Q: What is the target, and where does the binder sit on it?

A: It is a small bacterial GTP-binding protein. The binder, a nanobody, covers a patch of helices, strands and loops, mostly toward the target's C-terminus. All structures and outcomes here come from computation, not measurement, and real binding may differ.

Q: The target sequence is: MIQKKICLLGGFAVGKTSLVRRFITDMFSEQYHTTIGVTIEKKTLLVADQDVTLMIWDLYGEDDFQKMRESYLRGSSGYILVADGMRRSTLDTAEALHRLAQATLGPVPFVLIVNKVDQVKEWEIDDATLARLRQQGWLVFTGSAKTGDGVPELFMQLTQTLLAAA

The starting nanobody is: QVQLAETGGGLVQPGGARTLSCAASESLRSIQAMGWYRQAPGKPRELVAEIGLFGYTYYGDSLKGRFTISRDNAANTVNLQMNNLAPEDTALYYCNAKTYRGRRAQMYWGQGTQVTVSS

A model of the two together, with the target as the first chain:
Amino acid sequence: MIQKKICLLGGFAVGKTSLVRRFITDMFSEQYHTTIGVTIEKKTLLVADQDVTLMIWDLYGEDDFQKMRESYLRGSSGYILVADGMRRSTLDTAEALHRLAQATLGPVPFVLIVNKVDQVKEWEIDDATLARLRQQGWLVFTGSAKTGDGVPELFMQLTQTLLAAA
Amino acid sequence: QVQLAETGGGLVQPGGARTLSCAASESLRSIQAMGWYRQAPGKPRELVAEIGLFGYTYYGDSLKGRFTISRDNAANTVNLQMNNLAPEDTALYYCNAKTYRGRRAQMYWGQGTQVTVSS
């Protein structure tokens, strides 16, 4: 039995919890919740002929990350950076959280998803910015917790990456 | 170490089509993402297309929907179908692979294959 801890990292209201809910339940909730503390969800995937159980940690409380950084991140095999495509600054926040995660965990696999691709009219992140990250070696997805676009691929791809890194 | 071999380059007439192929020295199932970049003389290298293990694809803005990336796990190749080629598509096309060795991300590049669109 293979178990892997992953953490979601992202700024305010980028849709972290909605992404997890979409992946776990295959449905989108339009309810938004502010959570103090950590929620842990698990799901078993079949990847590369192996059953892998993801232990998905989601911290939702802006002030708590700095205080809980070590305990939240400790033991993580990888993480998901989440940005909101309608708000360019959330990508800056994701990049800052990436640096903090690297400082805490050292090199572990990660992926970036730019959420809310269903809102193309209000999209703020240009393709050149995402292309730069890809050229640096980042695995970058665009998707939507609301429509499901990119969500299965994100989790399947991360899971295989965790297996390759083990 | 992943070695990448591009094929399919050459001279093509404007409006023509061409398929580039990139063979990898390891199973595509062990490579997290593969893609194509290109570099024209005097210009920076640019991302053309990228494909992940589970079918996620990305295309650069300059393609205008003319190119399609695909993977063939049985042949162990990633292919770039290029249609309606124009002189501005003349470039050296590089295959790229992203993988992990242990916990470290690695990128590998092919030697490149030249596509020349002649007037």
């Amino acid at each position: 039995m293979i178990q892997k801890k992953i953490c979601l990292l992202g700024g305010f209201a980028v849709g972290k919890t909605s992404l997890v809910r979409r992946f776990i339940t295959d449905m989108f909730s339009e309810q938004y919740h502010t959570t103090i503390g950590v929620t842990i969800e698990k799901k078993t995937l079949l990847v590369a002929d192996q059953d892998v159980t993801l232990m998905i940690w989601d911290l939702y409380g802006e002030d708590d990350f700095q205080k809980m950084r070590e305990s939240y991140l400790r033991g993580s095999s990888g993480y998901i950076l989440v940005a909101d495509g309608m708000r360019r600054s959330t990508l800056d926040t994701a990049e800052a959280l990436h640096r903090l995660a690297q400082a805490t965990l050292g090199p572990v696999p990660f992926v970036l998803i730019v959420n809310k691709v269903d809102q193309v009219k209000e999209w703020e992140i240009d393709d050149a910015t995402l292309a730069r990250l890809r050229q640096q070696g980042w695995l970058v997805f665009t998707g939507s917790a609301k429509t499901g676009d990119g969500v299965p691929e994100l989790f399947m791809q991360l899971t295989q990456t965790l297996l390759a890194a083990a | 170490q992943v070695q990448l071999a591009e094929t399919g380059g050459g001279l093509v007439q404007p409006g023509g089509a061409r398929t580039l192929s990139c063979a990898a020295s390891e199973s595509l199932r062990s490579i997290q993402a593969m893609g194509w970049y290109r570099q024209a003389p005097g210009k920076p290298r640019e991302l053309v297309a990228e494909i992940g293990l589970f079918g996620y694809t990305y295309y650069g803005d300059s393609l205008k929907g003319r190119f399609t990336i695909s993977r063939d796990n049985a042949a162990n190749t990633v292919n770039l179908q290029m249609n309606n080629l124009a002189p501005e598509d003349t470039a050296l096309y590089y295959c790229n692979a992203k993988t992990y060795r242990g916990r470290r991300a690695q990128m590998y590049w092919g030697q490149g294959t030249q596509v020349t669109v002649s007037s």

Numbering runs sequentially along each chain, without an antibody scheme. In the opening round, could Y56->N in CDR2 with M107->Q in CDR3 boost binding?

A: No, predicted binding drops sharply, and no reliable pose emerges. The binder's Y56 lies against target F141 and E153 and hydrogen-bonds to T142, while its M107 rests on target Q135, Q136 and G137. Losing either the ring or the nonpolar methionine could matter, so the starting design remains the running best.

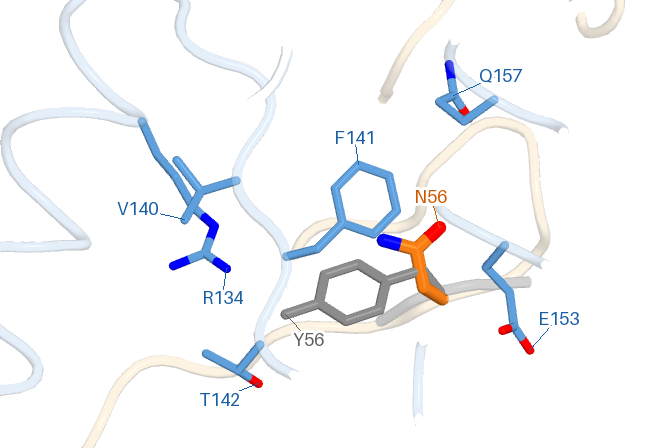
Y56->N is overlaid on the earlier pose near target F141, T142 and E153, with the old side chain gray, the new one orange and target residues blue. Only one of the repeated predictions is pictured each time, with dashes for its possible hydrogen bonds; only those that persist from model to model count as bonds in the text.

Q: Is the variant with F54->Y and Y58->R, both in CDR2, worse at binding than the running best?

A: Yes, it is predicted to be far worse, with no dependable pose. The binder's F54 nestles against target M156, Q157 and Q160, and its Y58 against target R134. An arginine at 58 may repel R134, though the pair does not separate the two effects.

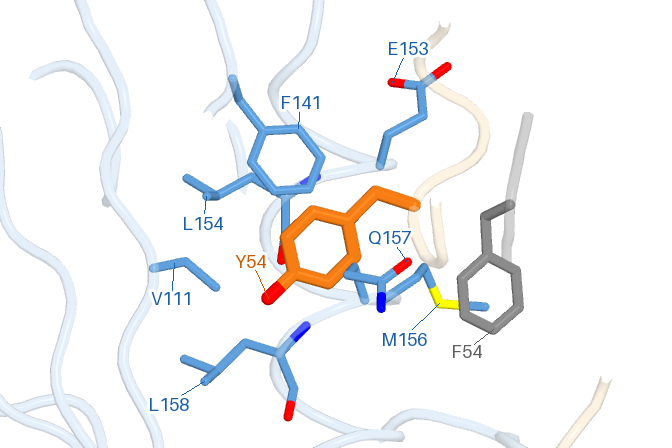
F54->Y is overlaid on the earlier pose near target E153, M156 and Q157.

Q: How would R103->Y in CDR3 change engagement with the target?

A: It greatly weakens predicted engagement, leaving the placement uncertain. The binder's R103 hydrogen-bonds to the backbone of target L105 and P107. Arginine offers several donors on a long, flexible arm, which a tyrosine probably cannot replace.

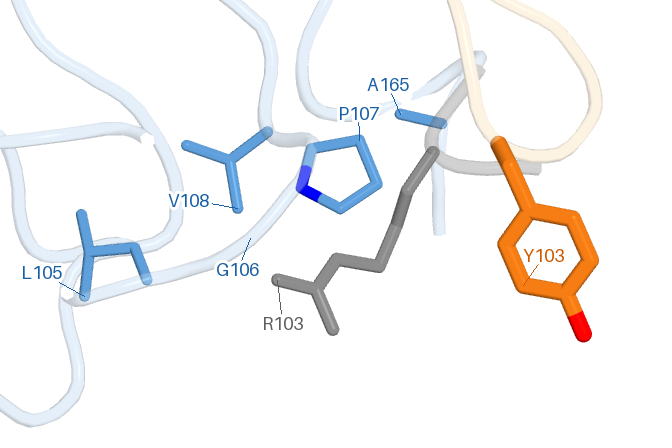
R103->Y is overlaid on the earlier pose near target L105 and P107.

Q: With E50->Q in CDR2, does the binder still hold on as well?

A: No, its modelled hold is much poorer, and no trustworthy pose remains. The binder's E50 forms a salt bridge with target R134. Glutamine keeps the shape and removes the charge, so the charge seems to be what counts.

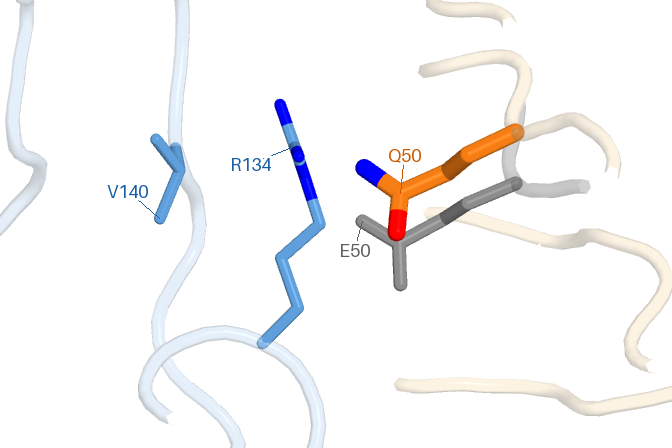
E50->Q is shown with target R134 and V140.

Q: Could Y56->N with T57->K, both in CDR2, boost binding?

A: Yes, a large gain is predicted, and this becomes the running best. The binder's N56 still meets target F141 and E153 but lacks the tyrosine's hydrogen bonds to T142. Neither threonine nor lysine at 57 makes lasting contact, so the contacts do not explain the gain. Tolerance of N56 here casts suspicion on M107->Q in the opening round, unless K57 is compensating.

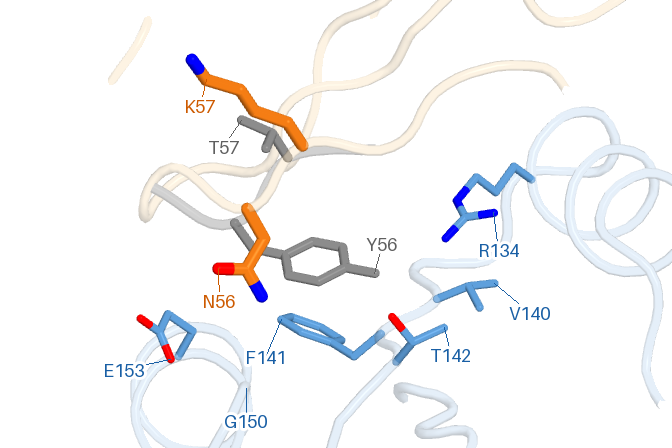
Y56->N and T57->K are shown with target F141, T142 and E153.

Q: Is the variant with Q32->G in CDR1 and L53->M in CDR2 worse than the running best?

A: Yes, much worse in the prediction, which finds no convincing pose. The binder's Q32 touches target L139 and T161, its L53 leans on target Q160, and both make backbone hydrogen bonds with target Q157. Glycine removes a side chain and methionine trades branching for flexibility, and either might loosen this grip.

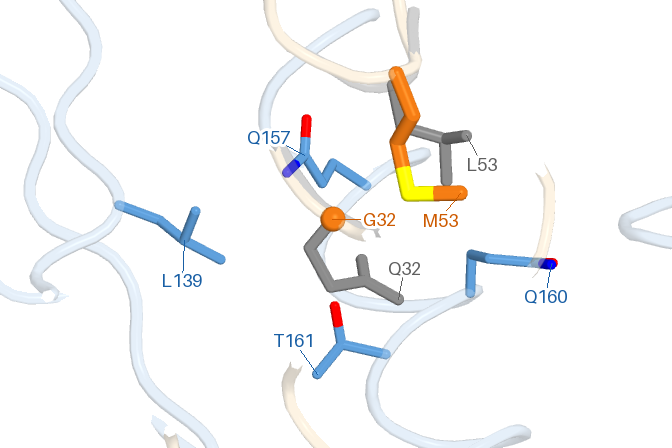
Q32->G and L53->M are overlaid on the earlier pose near target L139, Q157, Q160 and T161.

Q: How would Y100->I with G102->E, both in CDR3, change engagement?

A: Predicted engagement weakens greatly. The binder's Y100 rests on target P109 and T161, whereas isoleucine keeps T161, reaches A165 and loses P109. Its G102 only grazes target A164 and A165, and glutamate finds no steady partner. Binder Y58 gains contact with target T142, but that seemingly cannot offset losing the ring, the glycine's flexibility, or both.

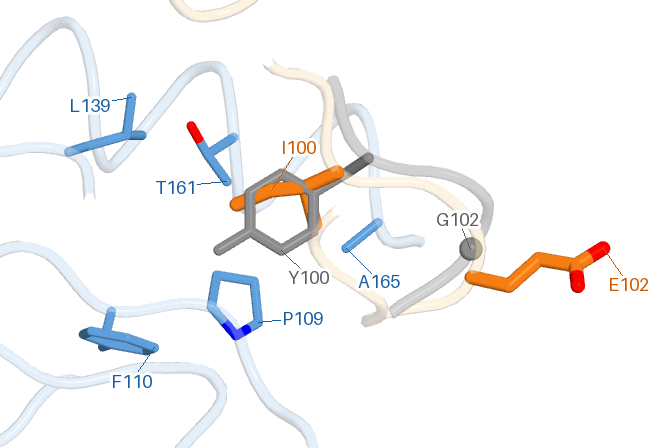
Y100->I and G102->E are shown with target P109, T161 and A165.

Q: With Y58->P in CDR2 and Y100->I in CDR3, does the binder hold on as well?

A: No, it is expected to hold far less well, and its position becomes unclear. In the running best, Y58 lies against target R134 and F141, and Y100 against target P109 and T161. Both rings go at once, and proline may also distort the backbone.

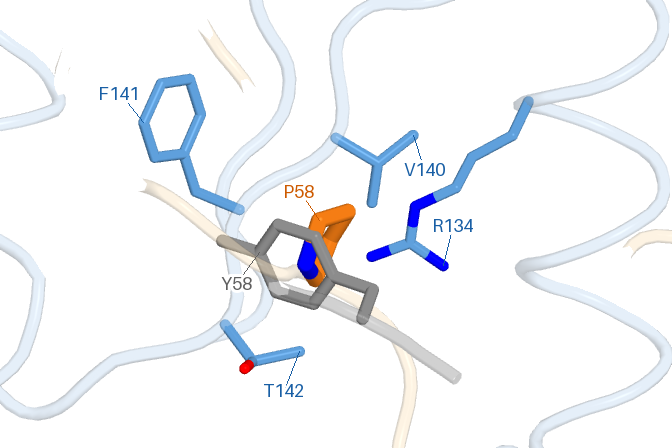
Y58->P is overlaid on the earlier pose near target R134 and F141.

Q: Could Y100->L with M107->D, both in CDR3, boost binding?

A: No, binding likely falls steeply, with no reliable pose. Leucine lacks the flat face that Y100 offers target P109. Aspartate brings a short, charged group to the spot where methionine covers target Q136 and G137. Either could be responsible.

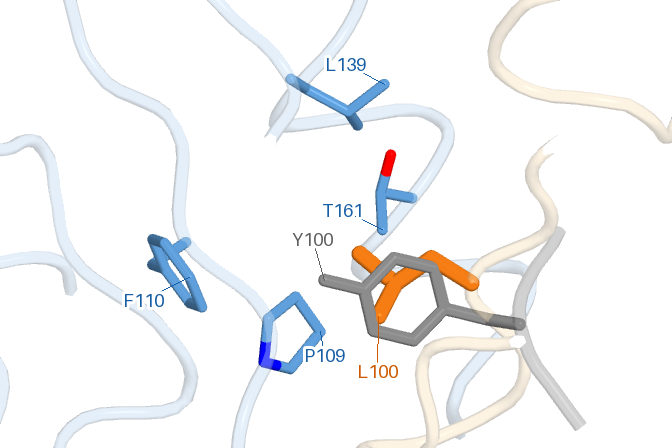
Y100->L is overlaid on the earlier pose near target P109 and T161.

Q: Is the variant with Q32->S in CDR1 and Y58->Q in CDR2 worse than the running best?

A: Yes, far worse by prediction, without a settled pose. Serine may be too short to span target L139 and T161 as Q32 does, and glutamine lacks the broad ring that Y58 lays on target R134 and F141.

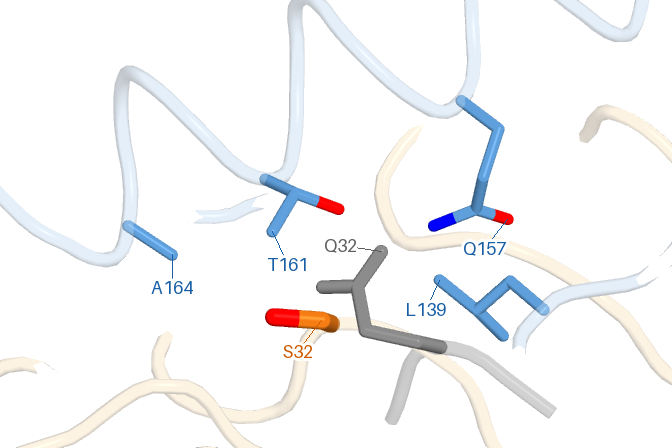
Q32->S is shown with target L139, Q157 and T161.

Q: How would E50->R with L53->F, both in CDR2, change engagement?

A: Modelled engagement weakens severely, and no credible pose is found. Arginine at 50 replaces the salt bridge to target R134 with a like charge, a plausible cause given the result for E50->Q. Phenylalanine at 53 might also crowd target Q160.

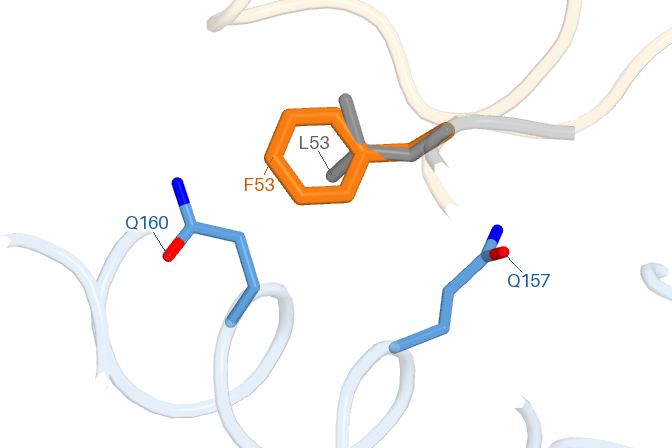
L53->F is overlaid on the earlier pose near target Q157 and Q160.

Q: With L53->Q and Y58->V, both in CDR2, does the binder hold on as well?

A: No, the predicted hold is much weaker and the placement uncertain. Glutamine makes the leucine's contact with target Q160 more polar, while valine offers target R134 and F141 far less surface than tyrosine. Their shares of the loss are unknown.

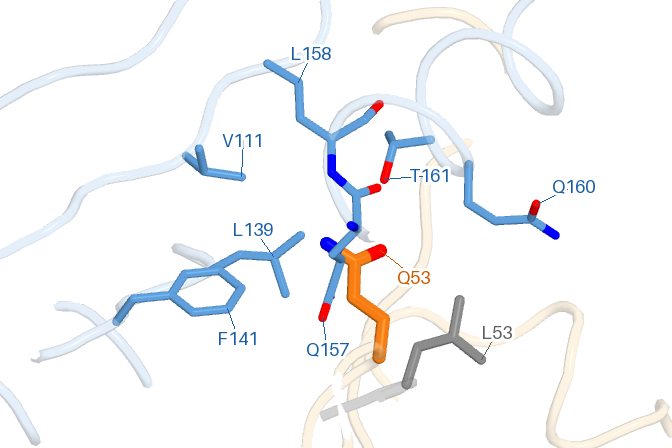
L53->Q is overlaid on the earlier pose near target Q157 and Q160.

Q: Could Y100->F in CDR3 boost binding?

A: No, binding likely stays level, and the running best keeps its tyrosine. Phenylalanine retains target P109 and T161 and adds V108 and A165. The hydroxyl therefore looks dispensable so long as the ring remains.

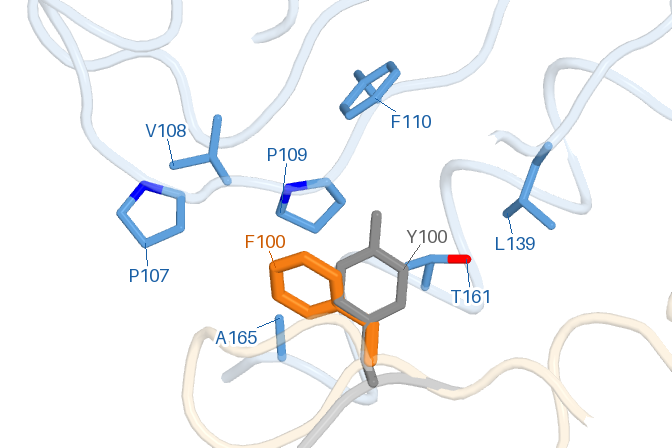
Y100->F is shown with target V108, P109, T161 and A165.

Q: Is the Y100->P variant worse than the running best?

A: Yes, it is computed to be far worse, with no dependable pose. Proline removes the aromatic surface facing target P109 and T161 and constrains the CDR3 backbone. This fits a preference for an aromatic residue here, although a change in loop shape could also explain it.

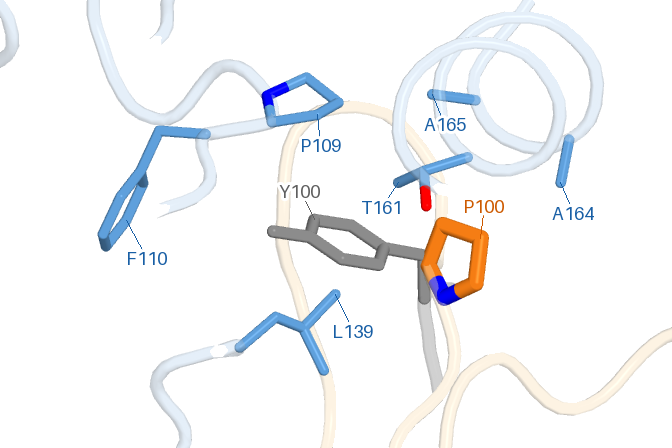
Y100->P is overlaid on the earlier pose near target P109 and T161.

Q: How would R29->S in CDR1 change engagement?

A: It strengthens predicted engagement and joins N56 and K57 in the running best. The binder's R29 only brushes target Q160, while S29 makes a backbone hydrogen bond with it. Binder Y58 also picks up target T142. The smaller side chain may let the loop settle more favorably.

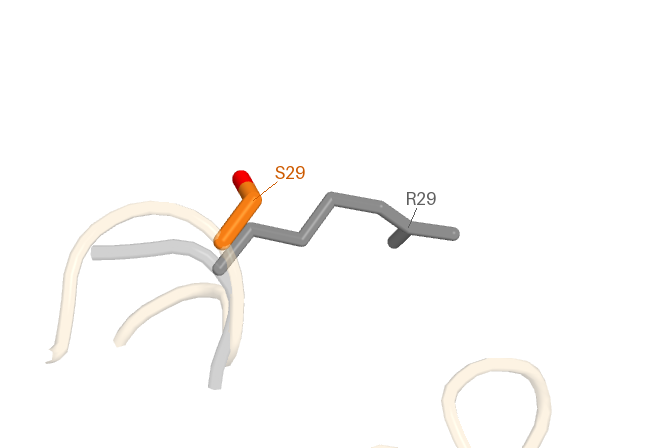
R29->S is shown with no target residue near enough to be drawn.

Q: With F54->Y alone in CDR2, does the binder hold on as well?

A: Yes, about as well in the prediction, and the substitution is not kept. Tyrosine preserves the contacts with target M156, Q157 and Q160 and adds E153, but binder Y58 loses target T142 and binder R104 loses target P107. This points to Y58->R as the likelier problem in the second round, though the rest of the binder has since changed.

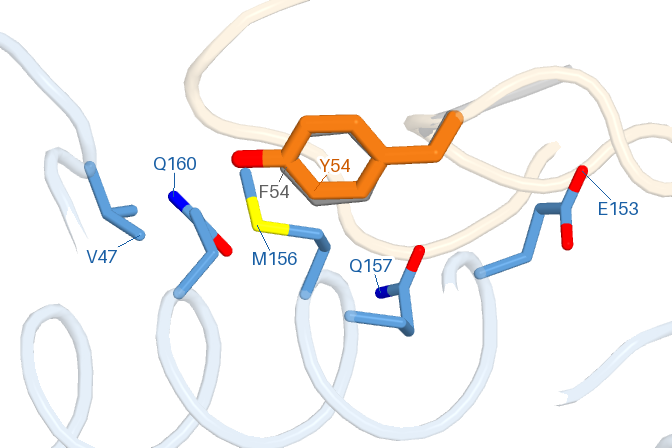
F54->Y is shown with target E153, M156, Q157 and Q160.

Q: Could G52->L with F54->M, both in CDR2, boost binding?

A: Yes, it likely boosts binding, and both substitutions are kept. The binder's G52 hardly reaches target Q157, whereas leucine presses against target F141. M54 keeps target M156 and Q157, trades Q160 for E153, and adds a backbone hydrogen bond with Q157. Elsewhere, binder N56 regains target E153 and binder R104 loses target P107. Leucine may fill spare room while flexible methionine adapts nearby, but neither can be credited alone.

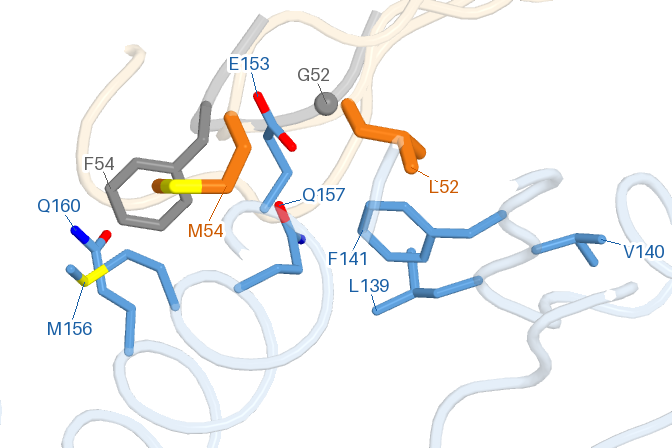
G52->L and F54->M are shown with target F141, E153, M156 and Q157.

Q: Which design is best overall?

A: The one carrying R29->S, G52->L, F54->M, Y56->N and T57->K. It is predicted to bind far better than the start, with a confidently modelled interface.

Its sequence is: QVQLAETGGGLVQPGGARTLSCAASESLSSIQAMGWYRQAPGKPRELVAEILLMGNKYYGDSLKGRFTISRDNAANTVNLQMNNLAPEDTALYYCNAKTYRGRRAQMYWGQGTQVTVSS

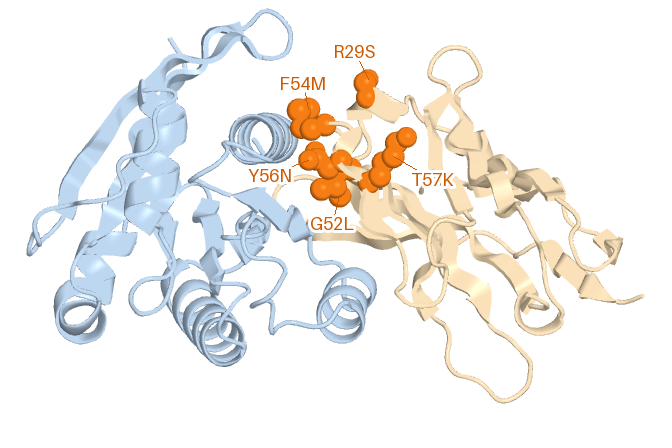
The final complex shows the target in pale blue, the binder in pale orange and the changed side chains as orange spheres.

Q: What does this target want from a binder?

A: Single substitutions give the firmest guidance. The predictions favor a negative charge at binder position 50 for target R134, arginine at 103 for the backbone around target P107, an aromatic ring at 100 against target P109 and T161, and serine over arginine at 29. They disfavor neutralizing E50, or placing proline at 100 or tyrosine at 103.

Paired substitutions suggest leucine at 52 against target F141 with methionine at 54 along the helix bearing M156 and Q157, and asparagine at 56 with lysine at 57. They also argue for keeping the binder's Q32, L53, Y58 and M107, since every pair replacing one of them is predicted to fare badly. Binder K98, bonded to the backbone of target R134 and W138, and framework Y37 and L47 also contribute contacts but are untested. Overall, the predictions favor keeping the charged and aromatic anchors while refining the fit around target F141 and Q157.